Designing a minibinder against general stress protein 26

The target, bacterial general stress protein 26: MDQTTALRLSRELIAAVPAAYLTTINAGVDFPETRAMLNLRNPALYPGLAAVFAGFGDDLGTYFSTNTSSPKVGQVTADPRACVYYCQPSDWHGLTLQGRLELVEDPALKAALWQPGWEMYYPAGVGDPDYALLRFRPVRAKFYHQLSVCTMDLAEHSA

The starting binder, a minibinder of 65 residues: MTKKEKEIREAALEILEMIGDAPTYEEVEEKIEEGLEEYADGLEDFDDEDIEEVFDVVKDMFMMS

A model of the two together, with the target as the first chain:
């Protein structure tokens, strides 16, 4: 499978699934930790973000809304290495992304990714001190679909 | 927030405290369903649409936390 086909199928998978699985390094116990996160790149779930991501360019990077008080924010600060996994098991479709997380401090970027109604989660609005945004920049991808496998080097640029 | 939105948020926060860690998307939804059953007394005055919104709010809160 060539890289162009693998990238297209990877974007289709990301757009189709409800969750991203984020793995962080828990330095306190020296092991990785995985949990389900909101898939902000799913246009059926977040139609207002599709245009925002299109403006960032064509990469496999993403963002995660979370709480500043969450243990994962401290984990990212201590060790930014991360894995993001998307899958549709019923179609034998999976995408592993390896890269780094960063806590977003830019208020303009936090506002651009803010969704209407998130006052339900962050009562003080976009400036809520518990509103945290993580940016994921992949450097390597492993894609599989049925019997086909492709490994892609994504280094140099992320959105 | 409206009075209804505050009530939904309050119920969702109570249920969020009842559920533990869930590493998969399917387990998140199963845990929320169990929490809704445990919190049934607090949901007596909610209609089906409100309960669906509580479910969705707990899921988002959990997957953000």

The site on the target includes a helical stretch bearing Trp118, Met120 and Tyr121, followed by Tyr122 and Pro123 in a loop. Strands contribute Ala19, Tyr21, Ala36, Met37, Leu38 and Ser65 through Asn67, with Pro18 and Lys72 also within reach. The binder approaches with three helices. All structures and outcomes here are computed by a model, and none is measured.

Each mutant is compared with the parent sequence, meaning the best design so far. Replacements are always in the binder.

The first mutant has arginine in place of Met63, a third-helix residue that rests on the target's Ala36, Met37 and Leu38. Is there any binding penalty?

Prediction: Yes, a large one. The model cannot place this binder with confidence. A charged side chain probably suits this nonpolar patch poorly.

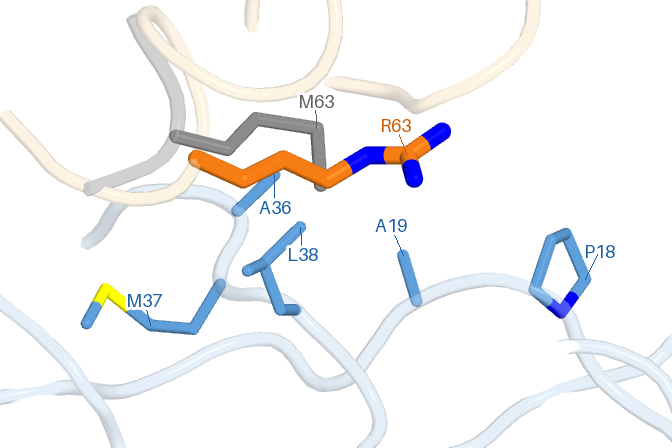
Arginine in place of Met63 near the target's Ala36, Met37 and Leu38, with the old side chain gray, the new one orange and target residues blue. In every panel, a dashed line is a polar contact in that particular model; the description keeps to bonds found in a majority of the models.

Glu53, also in the third helix, grazes the target's Met120. In what direction, if any, would aspartate in place of Glu53 move binding?

Prediction: It stays about where it is. The shorter side chain keeps the charge but has no lasting contact with the target, suggesting that the original touch matters little. The parent sequence is kept.

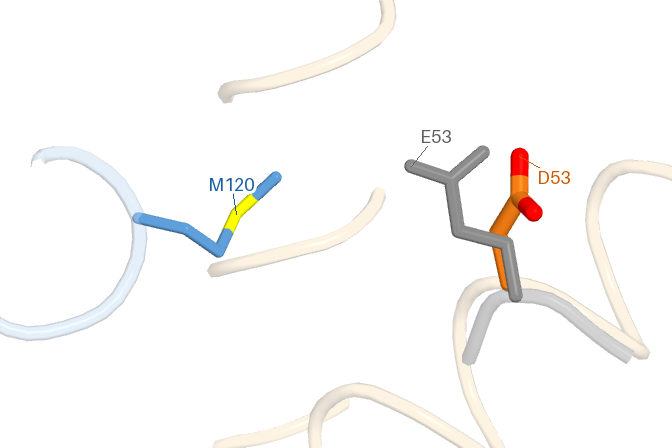
Aspartate in place of Glu53, with the target's Met120.

Now take lysine in place of Glu5, lysine in place of Pro23 and glutamine in place of Glu53. Glu5, in the first helix, lies against the target's Met120, while Pro23, in a loop, brushes Tyr21, and Glu53 brushes Met120. Can you order this mutant without worrying about losing binding?

Prediction: No, binding likely drops sharply. No reliable bound structure emerges. All three replacements make the binder more positive, and one removes a proline that may shape the loop, but their effects cannot be separated.

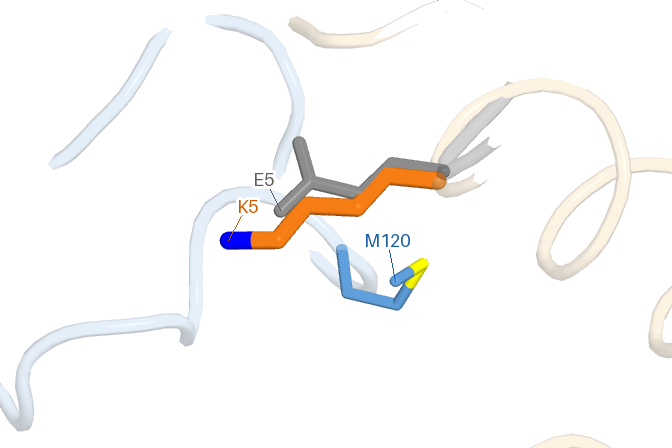
Lysine in place of Glu5, with the target's Met120.

Another mutant combines isoleucine in place of Glu5, valine in place of Thr24 and tyrosine in place of Val57. Glu5 touches the target's Met120, the loop residue Thr24 skims Tyr21, and Val57 in the third helix meets both Met120 and Tyr121. Does this combination compromise recognition of the target?

Prediction: Yes, severely. The binder's placement becomes uncertain. Lost polar groups or added bulk could be responsible, and this mutant alone cannot say which.

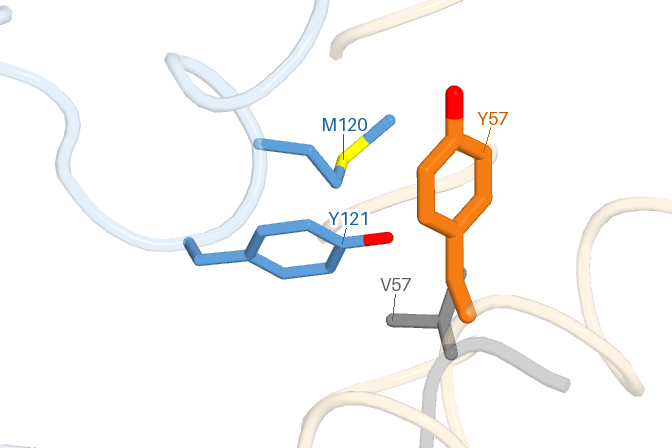
Tyrosine in place of Val57, with the target's Met120 and Tyr121.

Consider tyrosine in place of Phe55, leucine in place of Met61 and isoleucine in place of Met64, all in the third helix. Phe55 makes no regular contact, and Met61 leans on the target's Tyr121. Met64 touches Leu38, Trp118, Tyr121 and Tyr122, and its backbone hydrogen-bonds to Thr66 and Asn67. If built, would this mutant beat the parent sequence?

Prediction: Most likely, yes. Tyr55 stays off the target and Leu61 keeps the Tyr121 contact. Ile64 gives up Trp118 and the bond to Asn67, retains the rest and now also nestles against Thr66. Branched side chains are less flexible than methionine and may cost less to fix in place, though no single replacement can take the credit. All three enter the parent sequence.

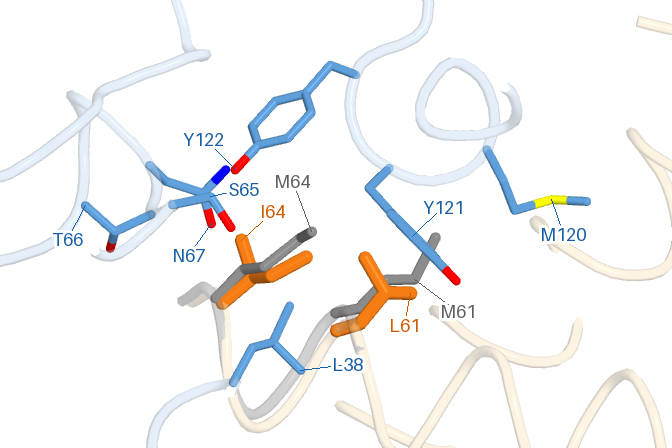
Isoleucine in place of Met64 and leucine in place of Met61, with target residues including Leu38, Thr66, Tyr121 and Tyr122.

Val28, in the second helix, has no consistent contact with the target. With isoleucine in place of Val28, how well does the binder bind?

Prediction: Probably better than before. The extra carbon just reaches the target's Ala36. So faint a contact hardly explains the gain, and snugger packing within the binder may contribute. Ile28 is carried forward.

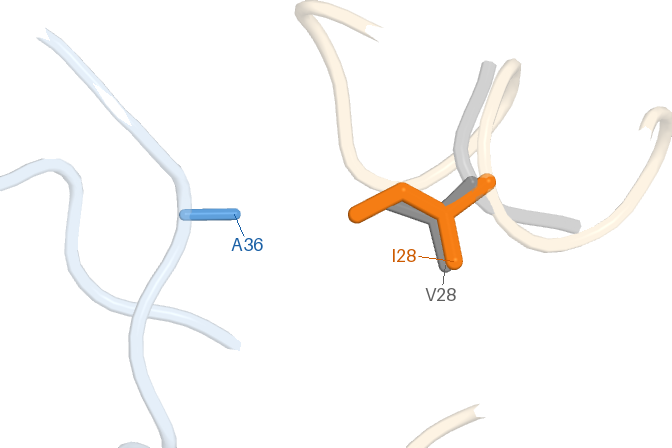
Isoleucine in place of Val28, with the target's Ala36.

Ile28 now sits at the edge of the target's Ala36. Is there any binding penalty from phenylalanine in place of Ile28?

Prediction: Yes, a heavy one. The model finds no convincing complex. The space here seems to take one more carbon than valine offers, but not an aromatic ring.

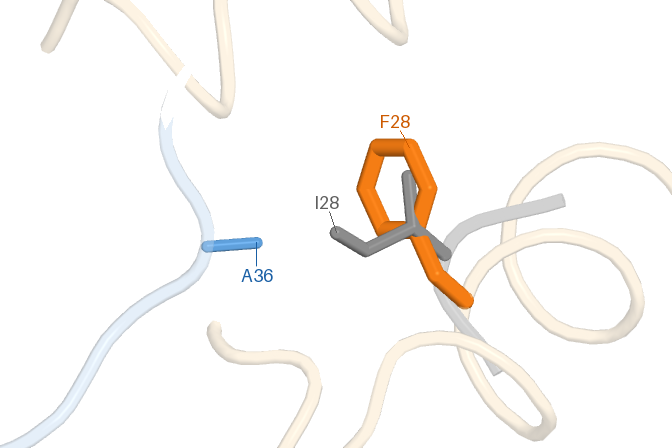
Phenylalanine in place of Ile28, with the target's Ala36.

Arg9, in the first helix, hydrogen-bonds to the backbone of the target's Met120 and lies along Met120 and Pro123. Which way, if at all, would leucine in place of Arg9 move binding?

Prediction: Steeply downward. The binder has no dependable position on the target. Leucine is shorter and its side chain cannot donate a hydrogen bond, so it probably removes an anchor.

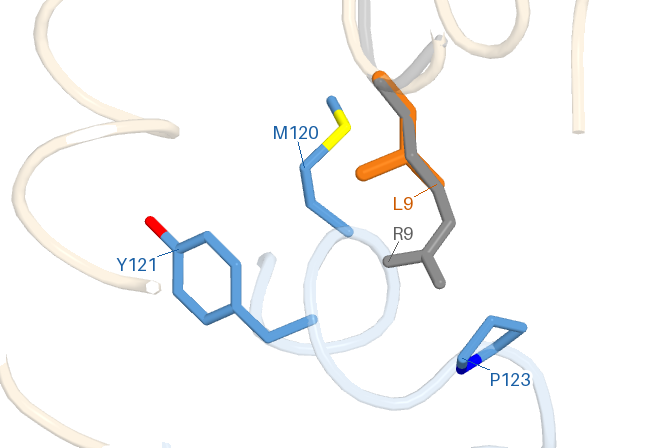
Leucine in place of Arg9, overlaid on the parent's pose, with the target's Met120, Tyr121 and Pro123.

Asp60, in the third helix, touches the target's Leu38 and Tyr121 and hydrogen-bonds to the latter. Can you order phenylalanine in place of Asp60 without fear of losing binding?

Prediction: Yes, binding should improve. The hydrogen bond goes, but the ring contacts Leu38, Tyr121 and now Trp118. The binder's Ile64 meanwhile trades Leu38 and Tyr121 for the target's Ser65 and Asn67, regaining the backbone bond to Asn67. Covering these hydrophobic residues with a ring is plausibly worth more than a hydrogen bond from a partly buried charge. Phe60 joins the parent sequence.

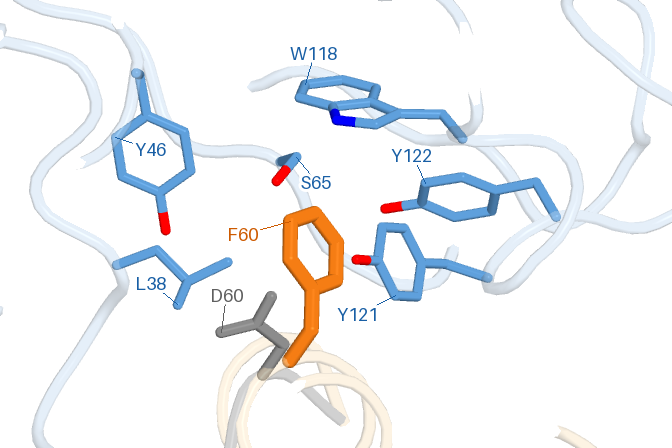
Phenylalanine in place of Asp60, with target residues including Leu38, Trp118 and Tyr121.

Tyr25, in the second helix, covers the target's Pro18 and Ala19, and its backbone hydrogen-bonds to Tyr21. Does lysine in place of Tyr25 compromise recognition?

Prediction: Yes, badly. No trustworthy binding arrangement is found. Lysine could still offer the backbone bond, so the likelier loss is the flat ring over two small nonpolar residues.

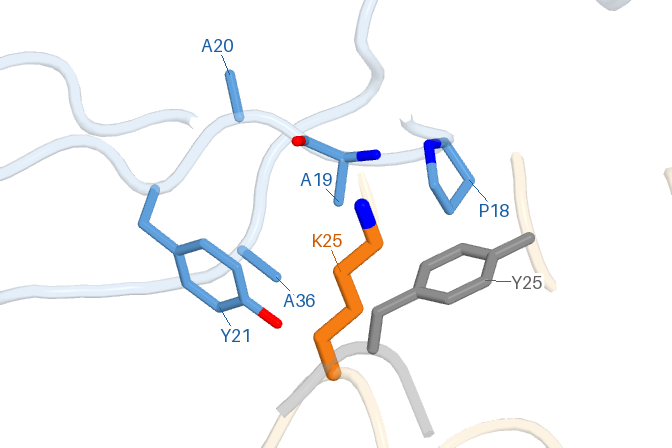
Lysine in place of Tyr25, overlaid on the parent's pose, with target residues including Pro18, Ala19 and Tyr21.

Return to Arg9, with its hydrogen bond to the target's Met120 and its contact with Pro123. Would a mutant with tyrosine in place of Arg9 beat the parent sequence?

Prediction: Probably not; it would fall far short. Its docking is uncertain. Tyrosine can donate a hydrogen bond but, like leucine, lacks arginine's charge and flexible reach, which may be what this spot requires.

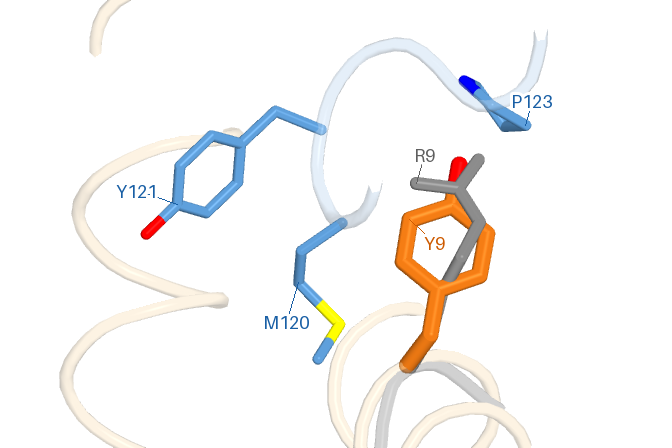
Tyrosine in place of Arg9, overlaid on the parent's pose, with the target's Met120, Tyr121 and Pro123.

Met63 still spans the target's Ala36, Met37 and Leu38. With phenylalanine in place of Met63, how well does the binder bind?

Prediction: Probably far less well than before. The ring touches Ala36 and Leu38 but misses Met37. Taken with the arginine mutant, this suggests that the patch needs a side chain both nonpolar and pliable.

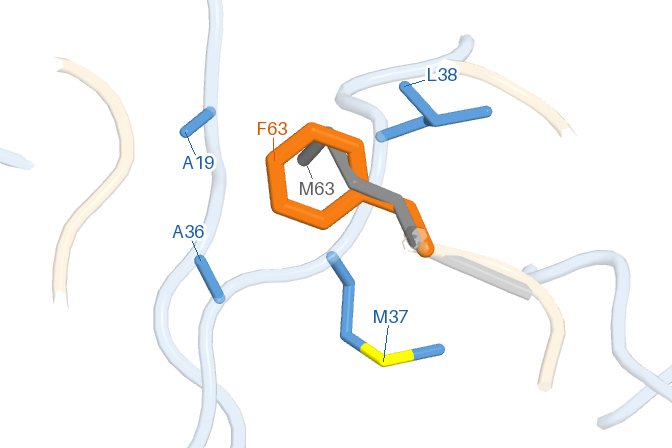
Phenylalanine in place of Met63, with the target's Ala19, Ala36, Met37 and Leu38.

Next come glutamate in place of Met1, lysine in place of Arg9 and valine in place of Leu61. Met1, at the binder's tip, touches the target's Met120, Arg9 bonds to that residue's backbone, and Leu61 rests on Tyr121. Is there any binding penalty?

Prediction: Yes, a severe one. The model settles on no clear complex. Lysine keeps the charge but lacks arginine's broad hydrogen-bonding head, while the other replacements reduce nonpolar surface. Any of them could be the cause.

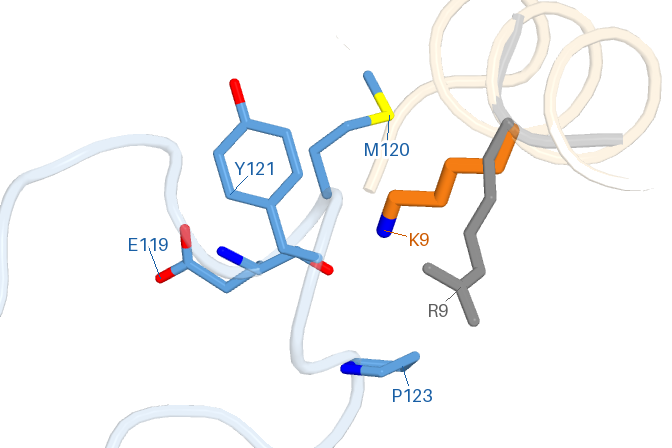
Lysine in place of Arg9, overlaid on the parent's pose, with the target's Glu119, Met120, Tyr121 and Pro123.

Take tyrosine in place of Val57, lysine in place of Phe60 and valine in place of the binder's Ser65. Val57 meets the target's Met120 and Tyr121, Phe60 meets Leu38, Trp118 and Tyr121, and the backbone of the terminal serine hydrogen-bonds to Lys72. In what direction, if any, would binding move?

Prediction: Far downward. The bound position is no longer well defined. Lysine would put a charge among hydrophobic residues, but the blame cannot be assigned to one replacement.

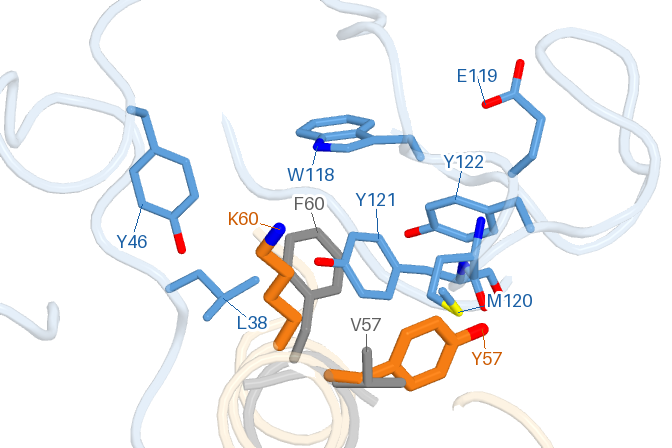
Lysine in place of Phe60 and tyrosine in place of Val57, overlaid on the parent's pose, with target residues including Leu38, Trp118, Met120 and Tyr121.

Now try tyrosine in place of Val57 alone, where valine fits against the target's Met120 and Tyr121. Can you order it without worrying about binding?

Prediction: No, binding likely falls a long way. Again there is no credible complex, probably because the ring crowds a space suited to valine. This replacement could by itself account for both earlier mutants that contain it.

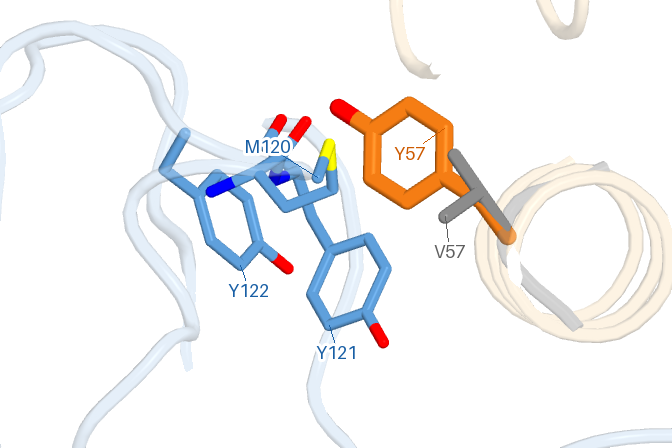
Tyrosine in place of Val57, overlaid on the parent's pose, with the target's Met120, Tyr121 and Tyr122.

Glu53 makes only glancing contact with the target's Met120. Does tryptophan in place of Glu53 compromise recognition?

Prediction: No, recognition is essentially unaffected. Tryptophan does settle against Met120, yet brings no clear gain. With aspartate also neutral, this looks like a tolerant position on the rim. The parent sequence keeps Glu53.

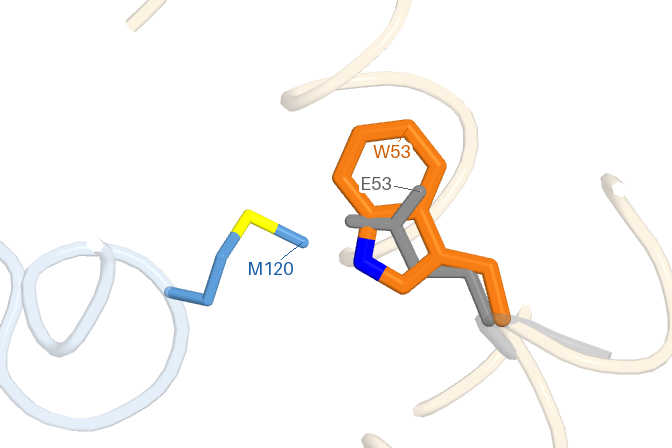
Tryptophan in place of Glu53, with the target's Met120.

Glu5 lies against the same target residue, Met120. If built, would a mutant with leucine in place of Glu5 beat the parent sequence?

Prediction: Probably not; it would trail by a wide margin. The model cannot dock it reliably. The contacts do not explain this, since leucine ought to suit methionine. Perhaps the glutamate's charge steadies the first helix or the nearby Arg9, which would also fit the mutants carrying lysine or isoleucine here.

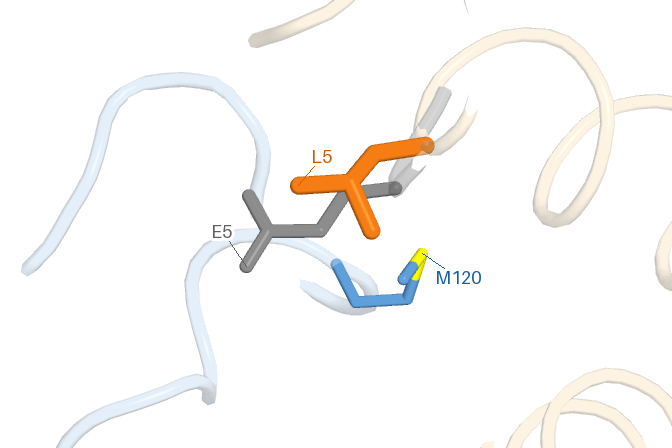
Leucine in place of Glu5, with the target's Met120.

Ile64 touches the target's Ser65, Thr66, Asn67 and Tyr122, and its backbone hydrogen-bonds to Thr66, Asn67 and Lys72. With glutamine in place of Ile64, how well does the binder bind?

Prediction: Probably less well than before. Glutamine adds hydrogen bonds to the target's Ser65 and Tyr122, but loses the packing against Asn67 and Tyr122 and the bond to Lys72. The new bonds may not repay the cost of pulling a polar side chain out of water.

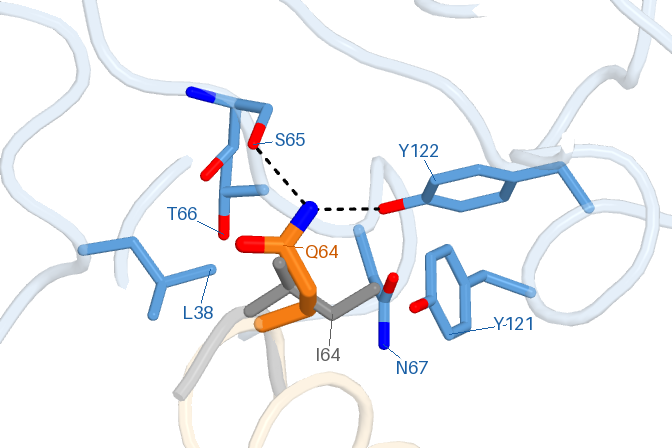
Glutamine in place of Ile64, with target residues including Ser65, Thr66, Asn67 and Tyr122.

The best design overall is the parent sequence as it now stands: MTKKEKEIREAALEILEMIGDAPTYEEIEEKIEEGLEEYADGLEDFDDEDIEEVYDVVKFLFMIS

It differs from the start at Ile28, Tyr55, Phe60, Leu61 and Ile64. It is predicted to bind far better, with a confidently modelled interface.

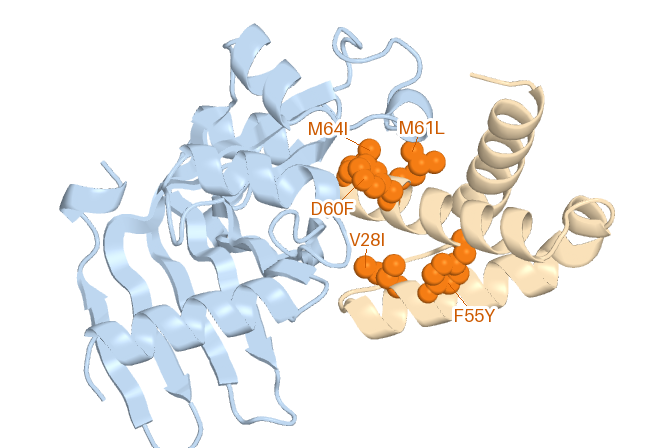
The final complex, with the target pale blue, the binder pale orange and side chains that differ from the start as orange spheres.

For this target, the predictions favor a nonpolar third helix with carefully sized side chains. That means a small Val57 against the target's Met120 and Tyr121, an aromatic Phe60 among Leu38, Trp118 and Tyr121, and a flexible Met63 over Ala36 through Leu38. The binder's Ile64 packs beside Tyr122 while its backbone bonds to the target's strand, and Leu61 on Tyr121 is supported only as part of a group.

Elsewhere on the binder, they favor Arg9 for its bond to the target's Met120 backbone, glutamate at position 5, the Tyr25 ring over Pro18 and Ala19, and isoleucine at 28. Position 53 appears permissive. They argue against rings at 28, 57 and 63, positive charges at 25 and 63, glutamine at 64, and trading Glu5 or Arg9 for hydrophobic residues.